Student: How can a binder cover exposed greasy side chains while also satisfying the charges and backbone groups around them? That is the problem at this site on the UPF0102 protein Maqu_2464. The binder is a nanobody, and each chain is numbered sequentially, with no antibody scheme.

Target: MAREGSRKLGQHYEGVAARYLESKGIRIIERNVHNRGGEIDLIGMDAEALVFFEVRFRADGALVDPISSVSAVKQQRLVRAASFYLHRHGLWDRVSRIDVIGITPGHSSKYRIQWIKNAIQAD

Starting nanobody: QLQLVESGGGLVQAGGSLRLSCTASGSSFSGGWFRQGPGKEREFVAYIIIPDPYEYYADSVKGRFTISRDNAKNTLYLQMNSLKSEDTAVYYCAAGSMGVGSSRVWGKGTRVTVSS

A model of the two together, with the target as the first chain:
């Protein structure tokens, strides 16, 4: 039971993001993917594009940019995990990107959601 | 605009070696190689991700082909050893990994013919 508090909170925010993305026309195809490159919160299709989503919960206040909350090391791990996924599934010729979903508390138990497309890139 | 210029293709005997080059105009890039044999669909050959030096290979070329990058020249290489007739194809360089709405940037291709 104690271990579930932190894990359940993370799953809650991923669920919030998934429902938001579906309402915007994204088809979610996988959740909580783990591979040799790392972890991916959500994977979905935006038309023909394969999109890897990093979900961030942000406290209310001064934070204005969800990307700044993702460290350079975490960004590199996300690129690695996405690349391994592309390789494992034979998808190197598909258009793909990594997006960040920032979730902050809003009024009356609602959430404010920021969707930053192509937030993390491998040069 | 990113543009790719491929070179190094040609005719080679089975068992031989060949080195392909792909030079980009612009900043450094993640990229790779694909090929299209006669009557076949284009298939993945190899890919390298920057700044992480992970290299990815199709099973059919693993152990025989090596992808590498020269950062100073902004050039990708494909060293092809122990060539087989099945390796005969037009080889395409491709750049770009994950980007919003962008198609992968493709070179025009370089022909490799492996004679038996």
């Amino acid at each position: 039971m104690a271990r579930e508090g932190s894990r359940k909170l993370g799953q809650h925010y991923e669920g919030v993001a998934a429902r938001y993305l579906e309402s915007k026309g994204i088809r979610i195809i996988e959740r909580n993917v783990h591979n040799r490159g790392g972890e991916i919160d959500l994977i979905g299709m935006d038309a023909e594009a394969l999109v890897f989503f990093e979900v961030r919960f942000r406290a209310d206040g001064a934070l204005v940019d969800p990307i700044s909350s993702v460290s350079a090391v975490k960004q590199q791990r996300l690129v690695r995990a996405a690349s391994f996924y592309l390789h494992r599934h034979g998808l190197w010729d598909r258009v793909s990107r990594i997006d960040v979903i920032g979730i902050t508390p809003g009024h009356s138990s609602k959430y404010r959601i920021q969707w930053i497309k192509n937030a993390i890139q491998a040069d | 605009q990113l543009q790719l210029v491929e070179s190094g293709g040609g005719l080679v005997q089975a068992g031989g070696s060949l080195r392909l080059s792909c030079t980009a105009s612009g900043s450094s890039f993640s990229g790779g190689w694909f090929r299209q044999g006669p009557g076949k669909e284009r298939e993945f050959v190899a890919y390298i991700i920057i700044p992480d030096p992970y290299e990815y290979y199709a099973d059919s070329v693993k152990g025989r082909f090596t992808i590498s990058r020269d950062n100073a020249k902004n050039t990708l290489y494909l060293q092809m050893n122990s060539l087989k007739s099945e390796d005969t194809a037009v080889y395409y360089c491709a750049a770009g990994s994950m980007g919003v709405g962008s198609s992968r940037v493709w070179g025009k291709g370089t022909r490799v013919t492996v004679s038996s």

Tutor: Every structure and binding change here is a computational prediction, and none is an observation. At the start, binder F34, F44, Y47, I49 and Y56 gather around target W92, and binder R104 hydrogen-bonds to its backbone. Binder D52 and Y54 meet R80 on a target helix, while binder M98 and G99 lie against the target strand running from S96 to I98.

Student: In which direction does the first round, M98->F/S103->G, push predicted binding?

Tutor: Upward, so both substitutions are kept. Binder M98 rests on target S96, R97 and I98. F98 keeps those and also reaches target V79, A82, L86 and A122, so the ring probably fills a nonpolar space between strand and helix. Binder position 103 only grazes target V95 either way, though its contribution can't be separated out.

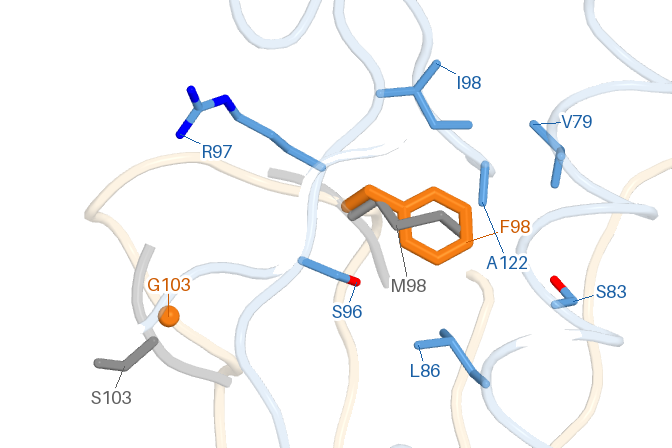
M98->F/S103->G, with old side chains gray, new ones orange, and target residues including V79, L86 and I98 blue. Each close-up shows one of several predicted models, with close polar atoms joined by dashes; the text counts only contacts that most of the models share.

Student: Is predicted binding lower or higher after P51->V/V100->G/G101->K?

Tutor: Higher, and all three carry forward. Binder P51 hardly meets the target, whereas V51 makes backbone hydrogen bonds with target Q76 and A122 and leans on V79 and D123. Replacing proline frees a backbone NH, which may help. Binder G100 gives up valine's contact with target R97, K101 brushes target N118, and binder S30 gains hydrogen bonds to target D123.

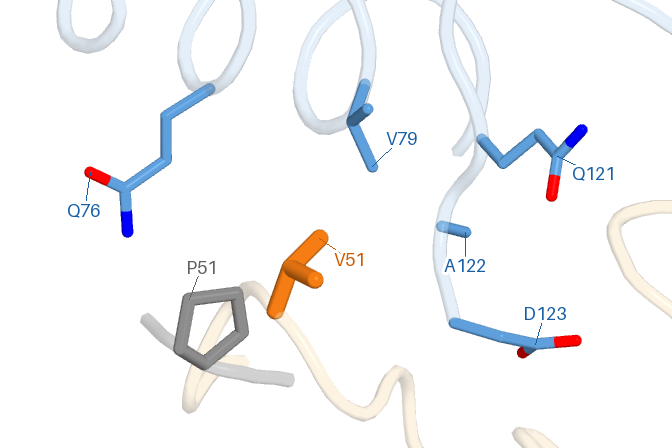
P51->V beside target Q76, V79, A122 and D123.

Student: Is S30->G/F98->L/G99->E a predicted improvement over the best design so far?

Tutor: No, it's a large step backward, and it is dropped. No reliable pose emerges, so I can only reason from the old contacts. Glycine removes the hydroxyl that binder S30 offers target A122 and D123, leucine shrinks the well-packed F98, and glutamate adds charge beside target S96. Any of them could be responsible.

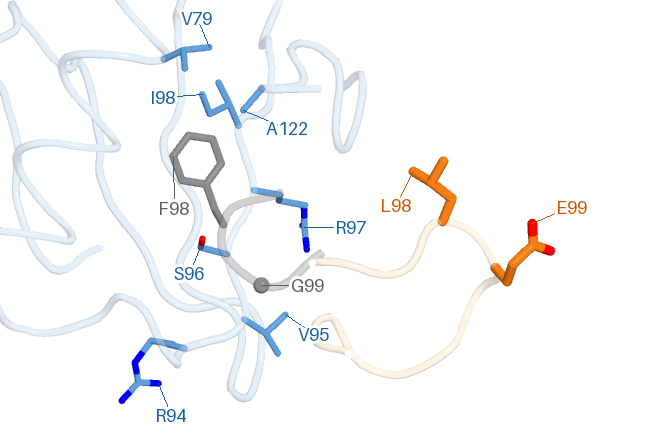
F98->L/G99->E with target V79, S96, R97 and I98.

Student: Which way is I49->F/D52->N/S97->H expected to move binding?

Tutor: Sharply downward, so it is discarded, and its placement is uncertain. Neutral asparagine can't retain the salt bridge from binder D52 to target R80. The new rings may also crowd the interface, where binder I49 touches target W92 and A122 and binder S97 skims target S96.

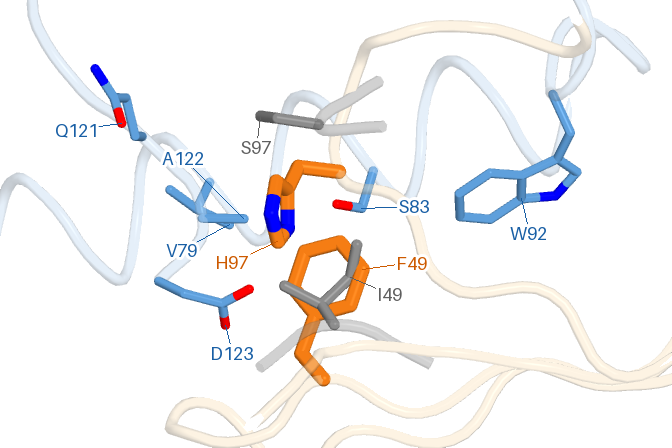
I49->F/S97->H near target V79, S83, W92 and A122.

Student: Does modelled binding come out lower or higher with F29->H/G103->Y?

Tutor: Neither; it is essentially the same, and the best design so far stands. Either ring at binder position 29 only grazes target D123, and Y103 just reaches target V95. Both seem peripheral in this pose.

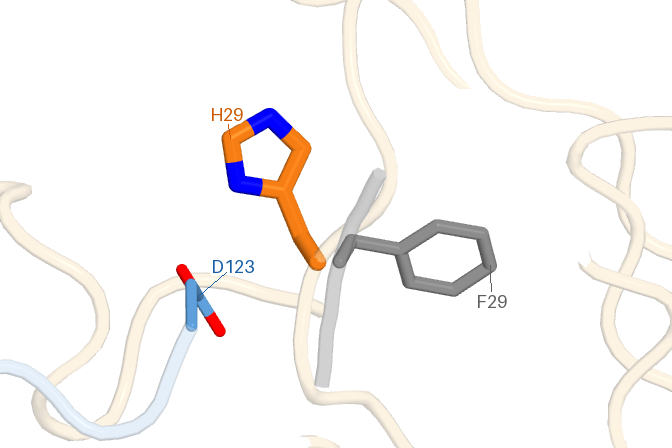
F29->H next to target D123.

Student: Does Y56->R alone improve predicted binding?

Tutor: No, it's a major setback, so tyrosine stays. Binder Y56 lies against target S83, F84, H87 and W92, a largely aromatic patch. The variant has no dependable pose, but a flexible, charged chain is probably a poor replacement for a flat ring there, especially with target arginines nearby.

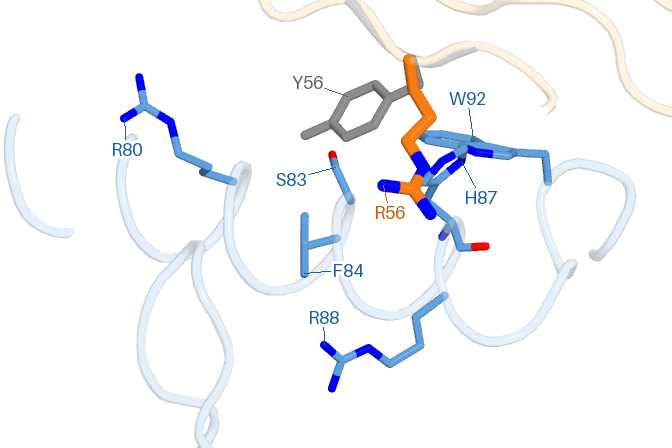
Y56->R among target R80, F84, H87, R88 and W92.

Student: Where does G99->A/G103->K send predicted binding?

Tutor: Downward, and neither is kept. Binder G99 has only slight contact with target S96, while A99 forms backbone hydrogen bonds with target S96 and A122 and touches I98 and Q121. K103, like the glycine before it, finds no steady partner. Binder F98 loses target S96, but overall the contacts don't explain the decline.

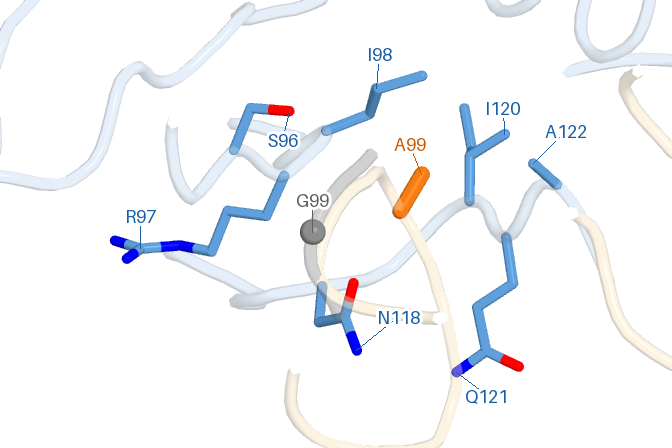
G99->A with target S96, I98, Q121 and A122.

Student: Is binding expected to be lower or higher after I49->W/Y56->N?

Tutor: Much lower, so the pair is set aside. Without a trustworthy pose, I can only infer that tryptophan is too bulky for binder I49's place by target W92 and A122, or that asparagine is too small and polar to cover the aromatic patch under binder Y56.

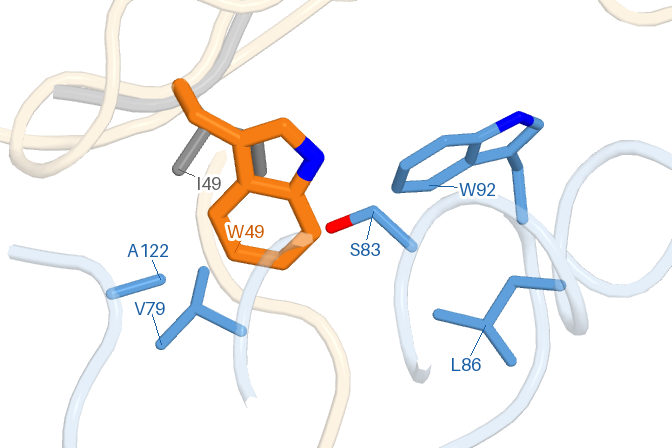
I49->W near target V79, L86, W92 and A122.

Student: Is R104->A predicted to improve on the best design so far?

Tutor: Yes, it's an improvement, and it is kept. Binder R104's hydrogen bond to the target W92 backbone goes, and alanine merely brushes target V95. However, binder S97 now bonds to that backbone, and binder W106 settles against target D93. Removing a long side chain may let its neighbours fit better, so a residue that makes a hydrogen bond can still be worth replacing.

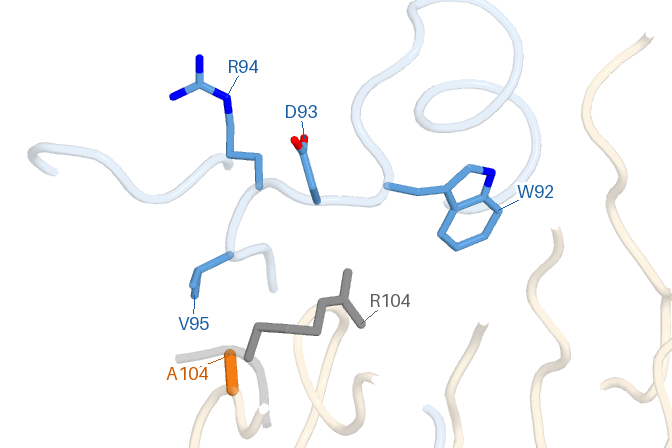
R104->A beside target W92, D93, R94 and V95.

Student: In which direction does F29->Q/S30->L push computed binding?

Tutor: Upward, and both carry forward. Binder Q29 lies against target Q121 and A122, where F29 only skimmed D123. L30 trades serine's hydrogen bonds to target A122 and D123 for packing against S83 and W92, plausibly burying more nonpolar surface. The pose also shifts: binder Y47 gains target S83 and H87, and binder I49 moves from target W92 to V79. The benefit may lie in that whole rearrangement.

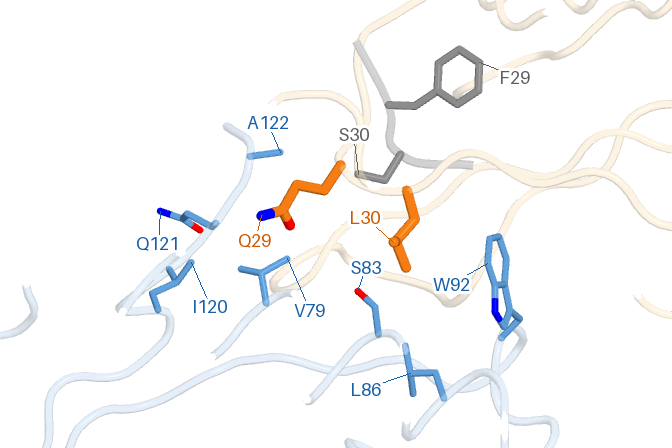
F29->Q/S30->L with target S83, W92, Q121 and A122.

Student: And is predicted binding lower or higher with G31->M/Y54->S?

Tutor: Far lower, so neither is adopted. Binder Y54 rests against target R80, which serine scarcely reaches, and binder D52 loses a hydrogen bond to target Q76. M31, like glycine, only grazes target W92. Losing the ring against arginine's flat charged group is the likelier cause, though it isn't isolated.

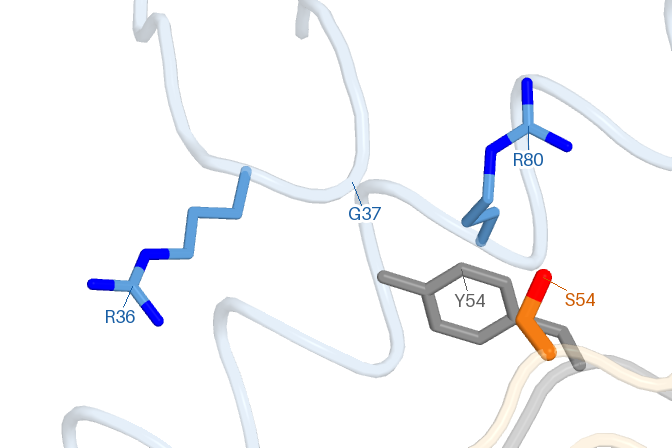
Y54->S near target R36, G37 and R80.

Student: Does L30->A/F98->Y count as a predicted improvement?

Tutor: No, it's a long step backward, with no credible pose, and it is dropped. Alanine would shorten binder L30's reach toward target S83 and W92. Binder F98 sits among target F52, V79, A82, L86 and I98, where a tyrosine hydroxyl might be buried without a partner.

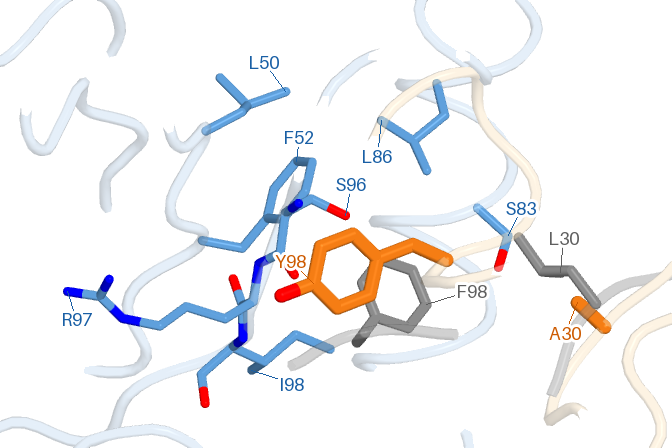
L30->A/F98->Y with target F52, S83, L86 and I98.

Student: Which way does S27->K/G32->Y/F98->L move modelled binding?

Tutor: Steeply downward, so the best design so far is unchanged. Binder S27 and G32 lightly touch target D123 and W92 respectively, and the variant can't be placed reliably. Tyrosine may not fit where glycine does, and leucine may fill the phenylalanine's pocket less well.

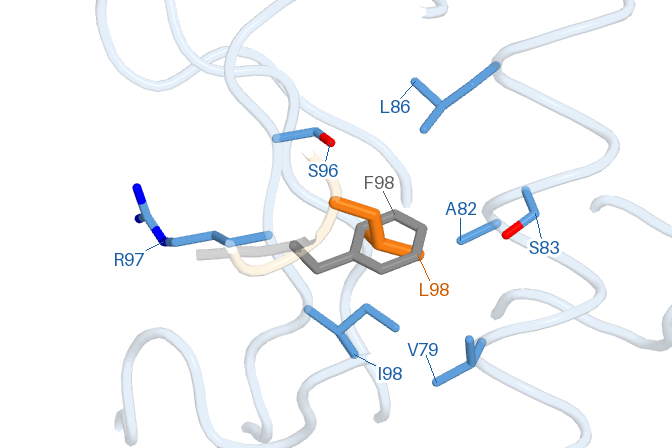
F98->L among target V79, A82, L86 and I98.

Student: Is predicted binding lower or higher after G99->E by itself?

Tutor: Much lower, and glycine stays. Binder G99 makes a backbone hydrogen bond with target S96, and the variant yields no convincing pose. Glutamate's side chain perhaps can't be accommodated while that pairing holds. It may have contributed to the third round's loss too.

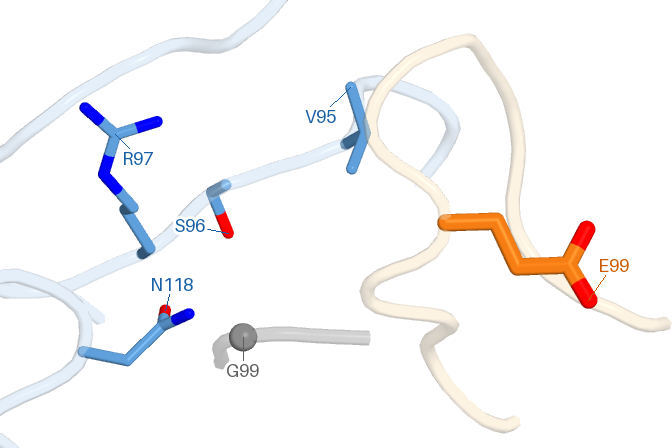
G99->E beside target V95, S96, R97 and N118.

Student: Is I49->H/A94->W/S102->W expected to be an improvement?

Tutor: No, it falls far behind and is discarded. Binder H49 keeps isoleucine's contacts with target V79 and R80 but loses S83. W94 touches target W92 as alanine does and adds a hydrogen bond to its backbone, yet binder L30 and A104 lose their hold on that residue, suggesting that the bulk displaces them. Binder position 102 only skims target V95 either way.

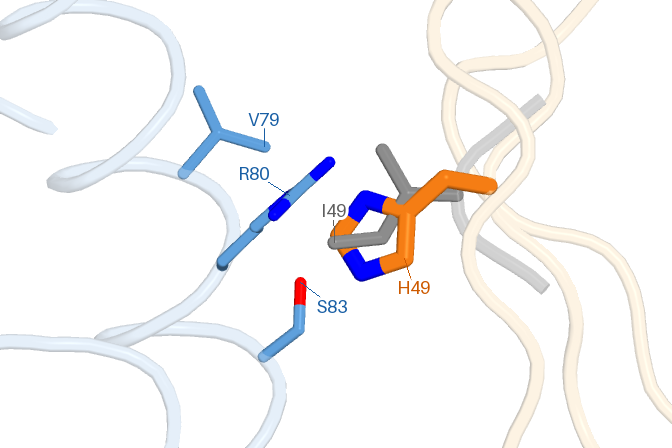
I49->H with target V79, R80 and S83.

Student: Where does F98->L/G100->K take predicted binding?

Tutor: Far downward, so neither is retained. Binder L98 touches the same target residues as F98, and K100 forms a salt bridge with target D123, where glycine just brushes V95 and S96. Meanwhile, binder L30 comes away from target S83 and W92. The new charge pair may not repay that lost packing.

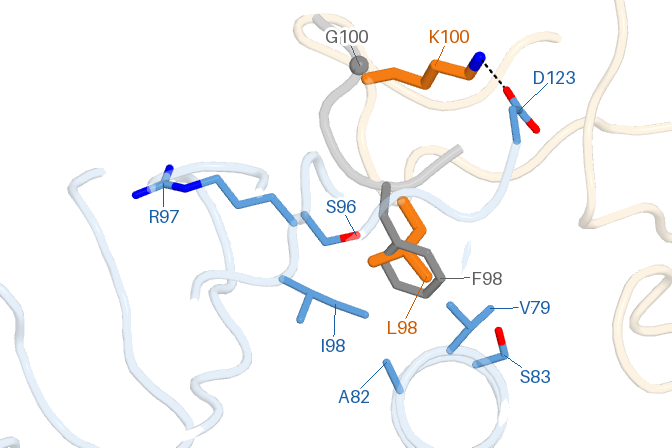
F98->L/G100->K with target V79, S96, I98 and D123.

Student: Does Q29->L/G100->F leave computed binding lower or higher?

Tutor: Far lower, with no settled pose, and it is set aside. Leucine removes binder Q29's polar amide beside target Q121 and A122. Phenylalanine replaces a flexible glycine close to target V95 and S96, and might distort the binder loop.

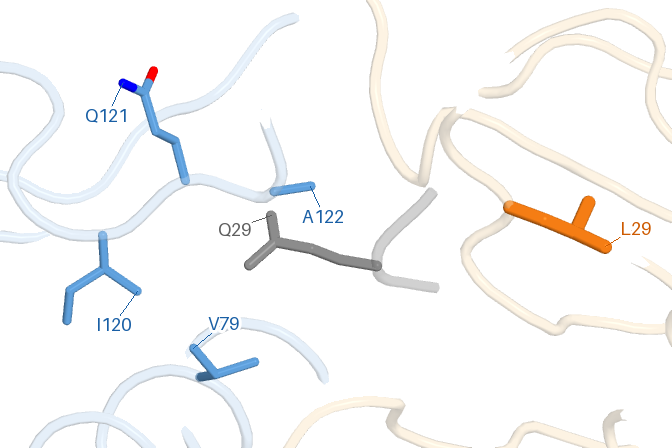
Q29->L near target V79, I120, Q121 and A122.

Student: Is G96->V/G99->D a predicted improvement over the best design so far?

Tutor: Yes, and both are kept. Binder G96 has no steady contact, whereas V96 nestles against target L86 and W92, a natural nonpolar match. D99 preserves the backbone bond with target S96, and binder G100 adds another. Since aspartate is tolerated here, charge alone probably doesn't explain glutamate's result. The shorter side chain may matter, or valine may compensate.

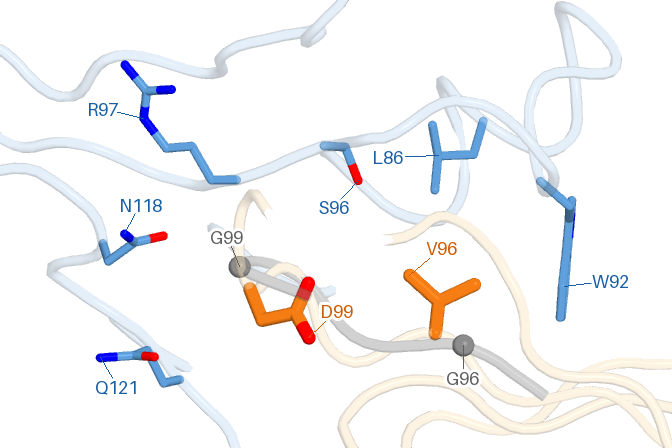
G96->V/G99->D with target L86, W92, S96 and R97.

Student: Which design is best overall?

Tutor: That one, which is predicted to bind far better than the start and has a confidently modelled interface. It carries F29->Q/S30->L/P51->V/G96->V/M98->F/G99->D/V100->G/G101->K/S103->G/R104->A.

Final nanobody: QLQLVESGGGLVQAGGSLRLSCTASGSSQLGGWFRQGPGKEREFVAYIIIVDPYEYYADSVKGRFTISRDNAKNTLYLQMNSLKSEDTAVYYCAAVSFDGKSGAVWGKGTRVTVSS

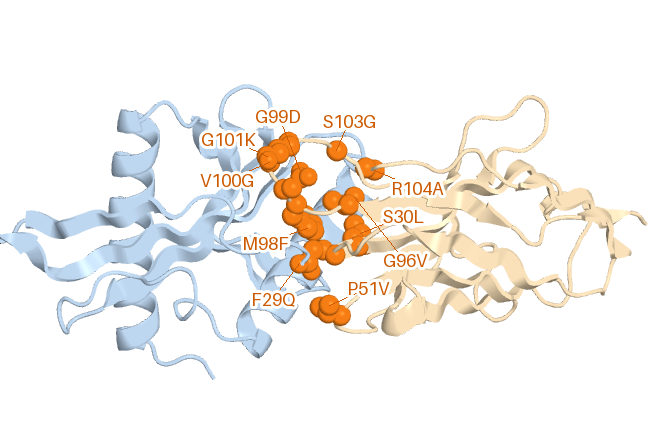
The whole final complex, with the target pale blue, the binder pale orange, and side chains that differ from the start as orange spheres.

Student: So what does this target want from a binder?

Tutor: The predictions favor nonpolar cover for target W92, from compact binder residues L30, A94, V96 and A104 alongside aromatic F34 and Y47. They favor phenylalanine at binder 98 in the pocket of target F52, A82, L86 and I98, and tyrosine at binder 56 against target F84 and H87. Target R80 is served by an acid and a ring, binder D52 and Y54. Polar contacts complete the fit, with the backbone of binder 99 and 100 pairing with target S96, and binder Q29 bonding to the target Q121 backbone.

They most directly disfavor arginine at binder 56 or 104 and glutamate at 99. With less certainty, because those substitutions come in groups, they argue against leucine or tyrosine at binder 98, rings at 49, shrinking 30 or 54, neutralizing 52, and adding bulk at 94 or 100.